Side-chain swaps in a minibinder against a cyclic nucleotide-binding domain

The surface covered by the binder consisted of one largely hydrophobic face of a long helix, together with nearby strands and loops, on a cyclic nucleotide-binding domain-containing protein from Myxococcota. The binder was an 83-residue design with three helices. All structures and changes in binding described here were computed, and none was checked by experiment.

Target sequence: MARPPTPKLTPEHLADIGLFGGLSRATLETLAASLPTTRIEAGEMVVEEGDLSTQMFVVVAGELEVIKKGESGGDVRVAVLGPGDWFGEMSIIDVQPRSASVRAVAPTLVLSVTAEHVESLLYRRDMKDYALFVMNIARELSRRLRVADGILAQFYAALSTRYGSGPRQR

Starting binder sequence: GAAFREAHMAEMRRQIAEVLLSGNVSDEEVLFRPFLRNFRAIADDEGIDISDAELARLVRRLVRRILRALAGADPDEPDPDDQ

Predicted complex (target, then binder):
Amino acid sequence: MARPPTPKLTPEHLADIGLFGGLSRATLETLAASLPTTRIEAGEMVVEEGDLSTQMFVVVAGELEVIKKGESGGDVRVAVLGPGDWFGEMSIIDVQPRSASVRAVAPTLVLSVTAEHVESLLYRRDMKDYALFVMNIARELSRRLRVADGILAQFYAALSTRYGSGPRQR
Amino acid sequence: GAAFREAHMAEMRRQIAEVLLSGNVSDEEVLFRPFLRNFRAIADDEGIDISDAELARLVRRLVRRILRALAGADPDEPDPDDQ
Repeated sequence: MARPPTPKLTPEHLADIGLFGGLSRATLETLAASLPTTRIEAGEMVVEEGDLSTQMFVVVAGELEVIKKGESGGDVRVAVLGPGDWFGEMSIIDVQPRSASVRAVAPTLVLSVTAEHVESLLYRRDMKDYALFVMNIARELSRRLRVADGILAQFYAALSTRYGSGPRQR
Repeated sequence: GAAFREAHMAEMRRQIAEVLLSGNVSDEEVLFRPFLRNFRAIADDEGIDISDAELARLVRRLVRRILRALAGADPDEPDPDDQ
């Protein structure tokens, strides 16, 4: 028996994903009708390190893991991605090879966005929504950087307080 | 002093930004060795009394948290080595 058909996304599903936040109803309808979805079985790869493909992926349902091959050839898990998360946006923005592999942990549904989708479905159709899409990506990258910078600063403060010559009571 | 620390912190921030922009959030060794070197230098300069082994353990946890944050995941999610 063949695999079940790929489920259709609705504009409402897309509206709940931060990447598509603030986009007009007309744009969400176009994206829902046009962007492909793919089922990935547990254990299957979505992308492999070194691939030159220029698309990003959004997790609609399921769970993915970001992995890197270790020196001995075993896989090392770096991060876990769940519904609403996305990856590969730098392949659209900066056109760079994949730096890591992504594999499904469980049966997973992904939505894919290519550079051509961004051009034809956003840039050429609605420049305001194209700008919002790019801003949504930029805002998320800024958020990630702020979180990472905060983690770094907290580490120094804790290191200094616990092991430094300042106040003894930690 | 403070200028020495800030120079090392700034270098580590540049490395974090480069990892974010490259999308290479999977290779902890890219950050681990430079961060260990930078924090050892800061610790020695400021009289922070920590062994090399303990610093390496803490820096590895730091790097894993940072990479999770850059990947858009929960930086505090447990893994087997973070207890």

Each trial applied one or two swaps to the running best, initially the starting design. Swapped residues always belong to the binder.

Trial 1 made Ser22→Ile + Phe39→Ile. Ser22, in the first helix, grazed target Gln96 and Ser99, while Phe39, in the second, lay against target Leu152, Phe155 and Tyr156. The variant showed poorer predicted binding and was set aside. Ile22 rested on Gln96, but Ile39 reached only Phe155, and binder Arg5 lost its hydrogen bond to Tyr156. Losing a ring that spanned three target side chains was a plausible cause, although the two swaps were not separated.

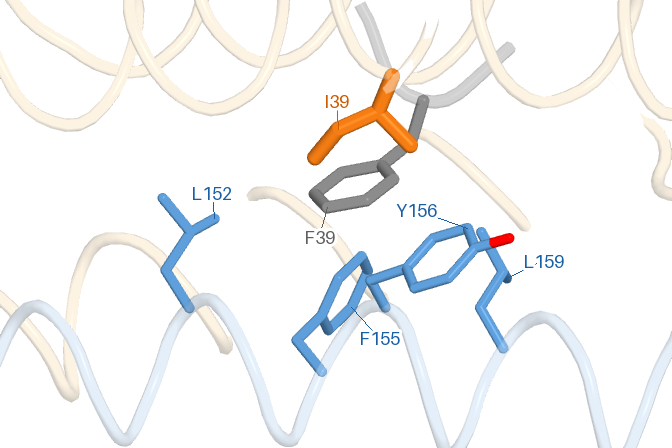
Phe39→Ile near target Leu152, Phe155, Tyr156 and Leu159, with the old side chain gray, the new one orange and target residues blue. Each close-up shows one of several predicted models, with close polar atoms joined by dashes; the text follows the consensus of the predictions, so the two can differ.

Trial 2 made Arg13→Lys in the first helix, where the arginine lay against target Asp149. Predicted affinity was maintained relative to the running best, which stayed in place. Lysine made the same contact, suggesting that either long, positively charged side chain suited this acidic neighbor.

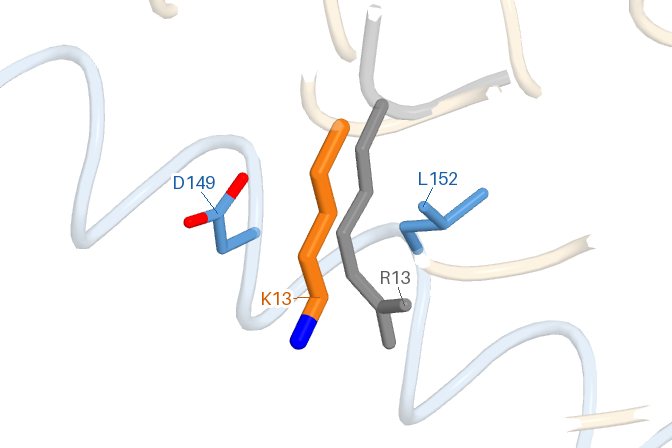
Arg13→Lys with target Asp149 and Leu152.

Trial 3 made Asp27→Glu + Glu46→Asn. Asp27, in the loop after the first helix, touched target Lys68, and Glu46, in the second helix, both contacted and hydrogen-bonded to target Tyr156. The variant was expected to bind about as well as the running best and was not kept. Glu27 formed a salt bridge with Lys68, whereas Asn46 only brushed Tyr156, which also lost its hydrogen bond from binder Arg5. A gain at one site may have offset a loss at the other.

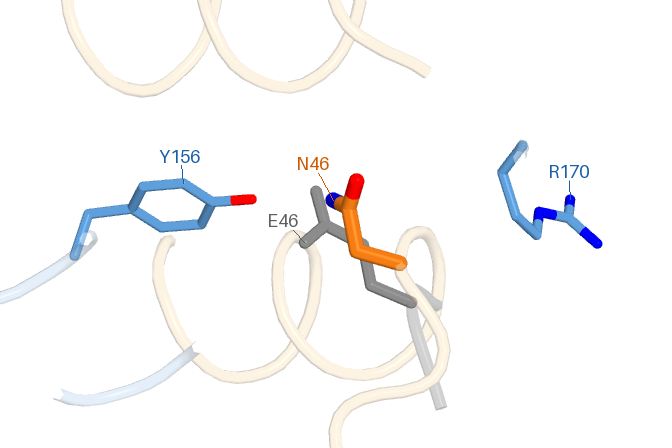
Glu46→Asn with target Tyr156 and Arg170.

Trial 4 made Glu46→Asp + Ala69→Leu. Glu46 had its hydrogen bond and contact with target Tyr156, and Ala69, in the third helix, touched only target Val147. Modelled recognition of the target was better, and this variant became the running best. Asp46 preserved the hydrogen bond with a shorter side chain, while Leu69 reached target Arg144, Val147 and Ala148. Binder Arg13 also gained a salt bridge to target Asp149, though a few hydrophobic contacts of the first helix lapsed. Leucine may have filled space that alanine left open, but neither swap could be credited alone.

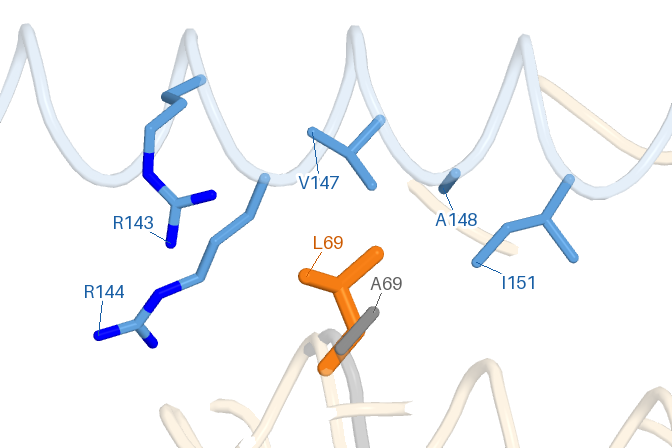
Ala69→Leu with target Arg143, Arg144, Val147, Ala148 and Ile151.

Trial 5 made Leu70→Lys in the third helix, where the leucine backbone hydrogen-bonded to target Arg144. In this binder, the swap was predicted to reduce binding sharply, and it was dropped. The backbone bond survived, but binder Leu20 lost target Leu141 and binder Arg68 lost target Ala79, with a few contacts gained elsewhere. These shifts suggested that the hydrophobic leucine helped seat the surrounding structure. A positive charge near Arg144 may have added to the cost.

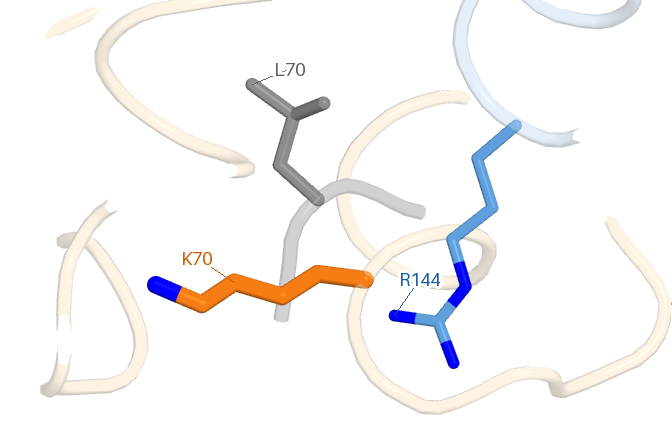
Leu70→Lys beside target Arg144.

Trial 6 made Asn24→Gly in the loop after the first helix, where the asparagine hydrogen-bonded to target Glu89 in the running best. Predicted affinity improved, and the swap was carried forward. Gly24 gave up that bond and only skimmed target Ser99. Binder Met12 regained target Leu152, and binder Asp27 came close to the like-charged target Glu71. The contacts did not readily explain the gain, although glycine can adopt backbone angles that may have let the loop settle more easily.

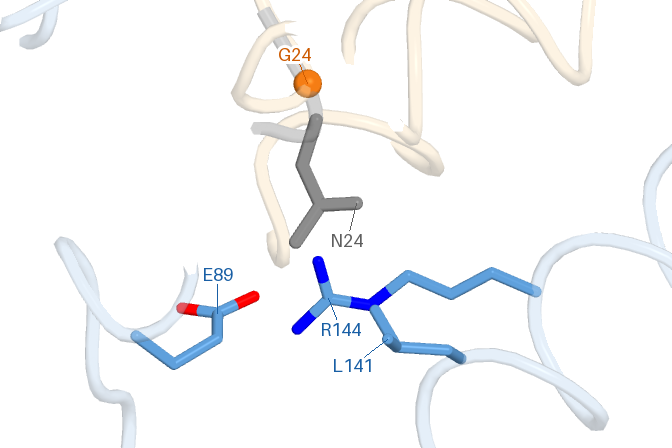
Asn24→Gly with target Glu89, Leu141 and Arg144.

Trial 7 made Leu20→Trp in the first helix, where the leucine sat against target Leu141 and Leu145. The variant showed weaker computed binding and was not retained. Tryptophan touched the same two leucines and found no new partner. Its large, rigid ring probably fitted this aliphatic patch less well.

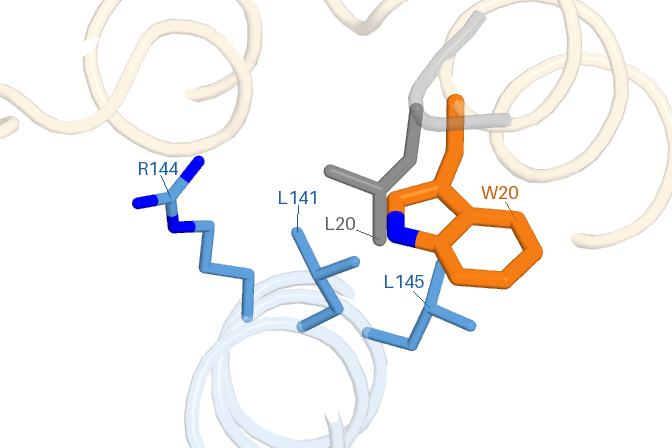
Leu20→Trp with target Leu141, Arg144 and Leu145.

Trial 8 made Leu62→Phe in the third helix, at a residue contacting target Ile151, Leu152 and Phe155. Predicted affinity decreased relative to the running best, which remained unchanged. Phe62 kept all three partners, but binder Phe35 and Ile66 both lost Leu152, with Ile66 picking up target Ala148. The ring may have crowded its neighbors away from the leucine they shared.

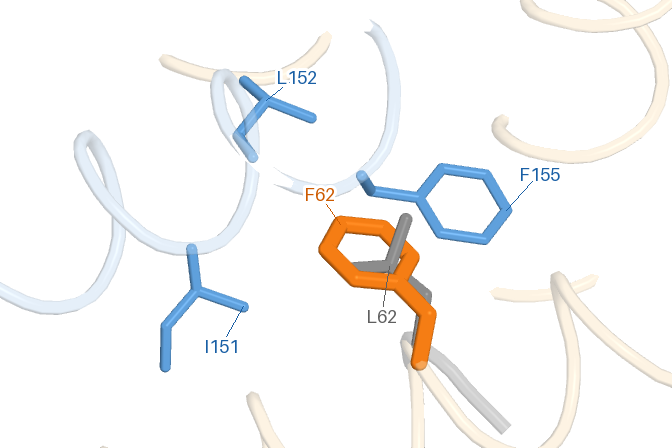
Leu62→Phe with target Ile151, Leu152 and Phe155.

Trial 9 made Ala73→Gly in the loop after the third helix, where the alanine made only marginal contact with target Ala79, Val80 and Leu81. The variant was predicted to bind more tightly than the running best and replaced it. Glycine was just as lightly engaged with that strand, so the contacts offered no explanation. Greater backbone freedom beyond the end of the helix was one possibility.

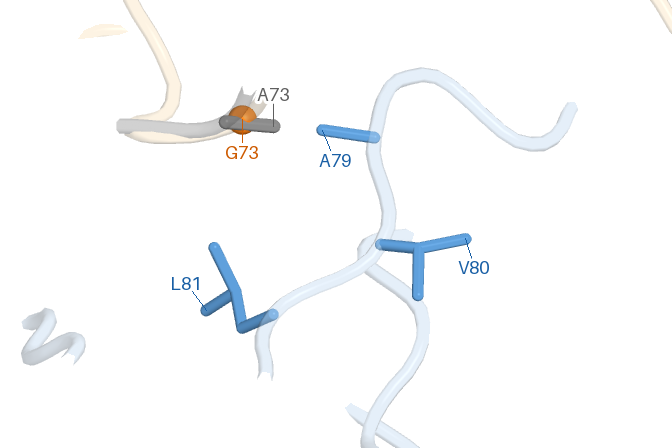
Ala73→Gly beside target Ala79, Val80 and Leu81.

Trial 10 made Ala71→Asn at the end of the third helix, where the alanine lay just within reach of target Val78, Ala79, Leu81 and Arg144. Modelled recognition of the target was poorer, and the swap was discarded. Asn71 pressed on Val78, while binder Val25 lost its own contact with that residue and the backbone of binder Leu21 lost a hydrogen bond to target Gln96. A larger, polar side chain in this mostly nonpolar space may have displaced the adjacent binder segment.

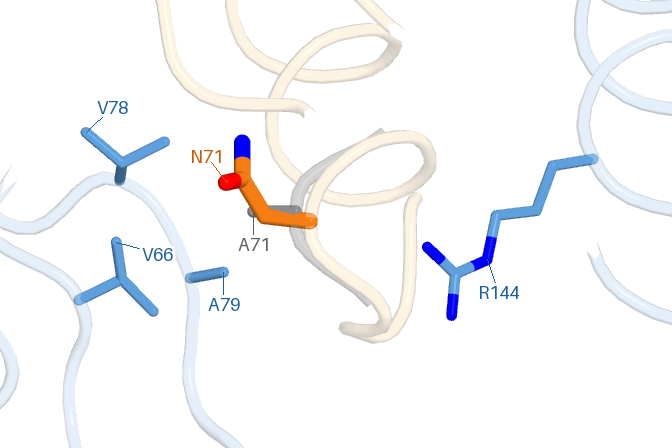
Ala71→Asn with target Val66, Val78, Ala79 and Arg144.

Trial 11 made Phe35→Trp in the second helix, where the ring touched target Leu152. In this binder, the swap was predicted to leave binding essentially unaltered, and it was not adopted. Trp35 held the same contact, although binder Phe39 lost target Leu152 and Tyr156. The position appeared to tolerate a larger ring without benefiting from it.

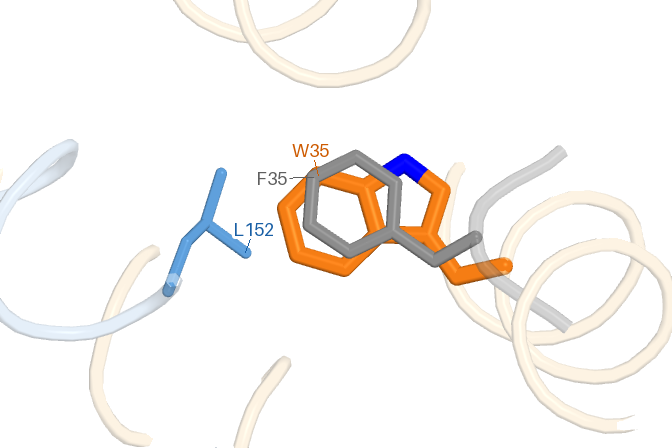
Phe35→Trp beside target Leu152.

Trial 12 made Met12→Phe + Arg68→Ile. Met12, in the first helix, contacted target Leu152, and Arg68, in the third, rested on target Ala79. Predicted affinity was compromised, so the running best stood. Phe12 still met Leu152, but Ile68 only grazed target Val78 and Ala79. Binder Phe35 lost Leu152, and binder Phe39 lost target Tyr156. Crowding around Leu152, the shorter reach of isoleucine, or both could have been responsible.

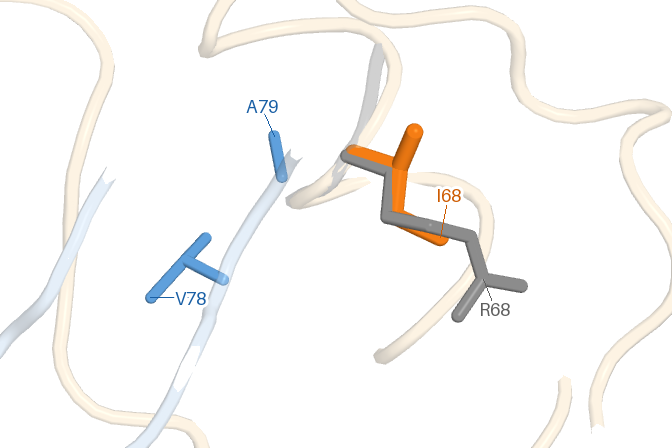
Arg68→Ile with target Val78 and Ala79.

Trial 13 made Ser26→Glu in the loop after the first helix, where the serine lay at the fringe of target Lys68. The variant showed about the same predicted binding and was not taken further. Glu26 made only glancing contact with Lys68 and target Val78. No salt bridge formed, which probably explained why the complementary charge added little.

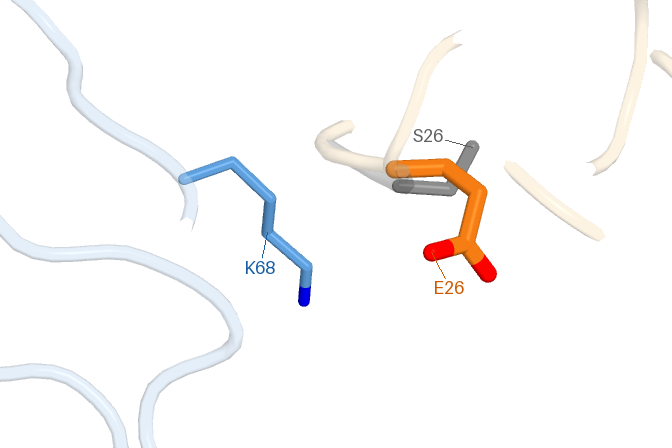
Ser26→Glu near target Lys68.

Trial 14 made Leu69→Phe + Leu70→Ala in the third helix. Leu69 covered target Arg144, Val147 and Ala148, and the Leu70 backbone hydrogen-bonded to Arg144. Predicted affinity fell steeply against the running best, and the pair was rejected. Phe69 no longer touched Ala148, and Ala70 lost the hydrogen bond. Farther away, binder Leu20, Leu21 and Val25 lost target Leu141, Gln96 and Val66, respectively. As with lysine in trial 5, removing Leu70 coincided with a large drop and loss of the Leu141 contact, consistent with a supporting role for that side chain. Phe69 may also have contributed.

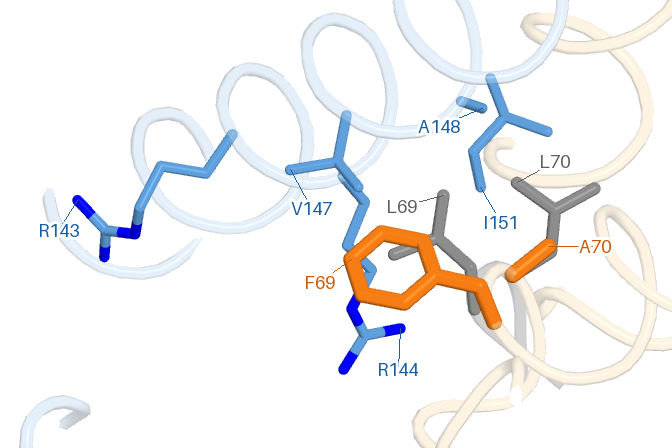
Leu69→Phe + Leu70→Ala with target Arg143, Arg144, Val147, Ala148 and Ile151.

Trial 15 made Leu20→Tyr, again replacing the leucine that sat against target Leu141 and Leu145. The variant was expected to bind less tightly than the running best and was not kept. Tyr20 hydrogen-bonded to target Glu89 and contacted Leu141 and Arg144, but left Leu145. Since tryptophan had also fared worse, the site appeared to prefer a compact aliphatic side chain to an aromatic one, even one offering a hydrogen bond.

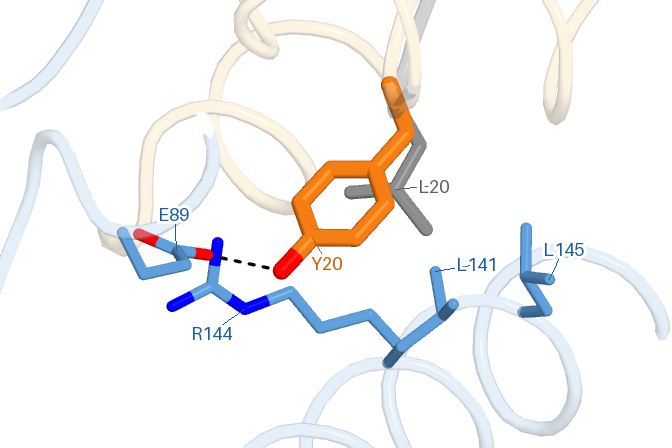
Leu20→Tyr with target Glu89, Leu141, Arg144 and Leu145.

The best design overall came from trial 9 and carried Asn24→Gly + Glu46→Asp + Ala69→Leu + Ala73→Gly. It was predicted to bind far better than the starting design, and its interface was modelled with confidence.

Final binder sequence: GAAFREAHMAEMRRQIAEVLLSGGVSDEEVLFRPFLRNFRAIADDDGIDISDAELARLVRRLVRRILRLLAGGDPDEPDPDDQ

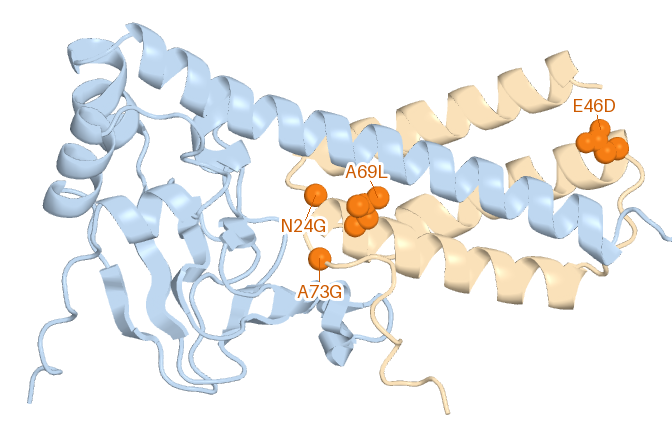
The whole final complex, with the target pale blue, the binder pale orange and the side chains that differ from the start as orange spheres.

For this target, the predictions favored close hydrophobic coverage of the long helix. Binder Leu20 met target Leu141 and Leu145, Leu69 met Arg144, Val147 and Ala148, and Met12, Phe35, Phe39, Leu62 and Ile66 surrounded target Leu152. Leucine was the preferred side chain among those tried at positions 20, 62 and 70, while leucine at 69 and phenylalanine at 39 were supported only by paired swaps. Polar contacts flanked this core, with binder Arg5 and Asp46 hydrogen-bonding to target Tyr156, binder Asp49 and Glu54 to target Tyr163, and a positive side chain at position 13 facing target Asp149.

Toward the target's strands and loops, the predictions favored small binder residues, namely glycine at 24 and 73 and alanine over asparagine at 71. They argued against aromatic rings at 20 and 62 and, most strongly, against replacing Leu70. An added salt bridge or hydrogen bond did not guarantee a predicted gain, and variants that loosened neighboring hydrophobic contacts often fared worse.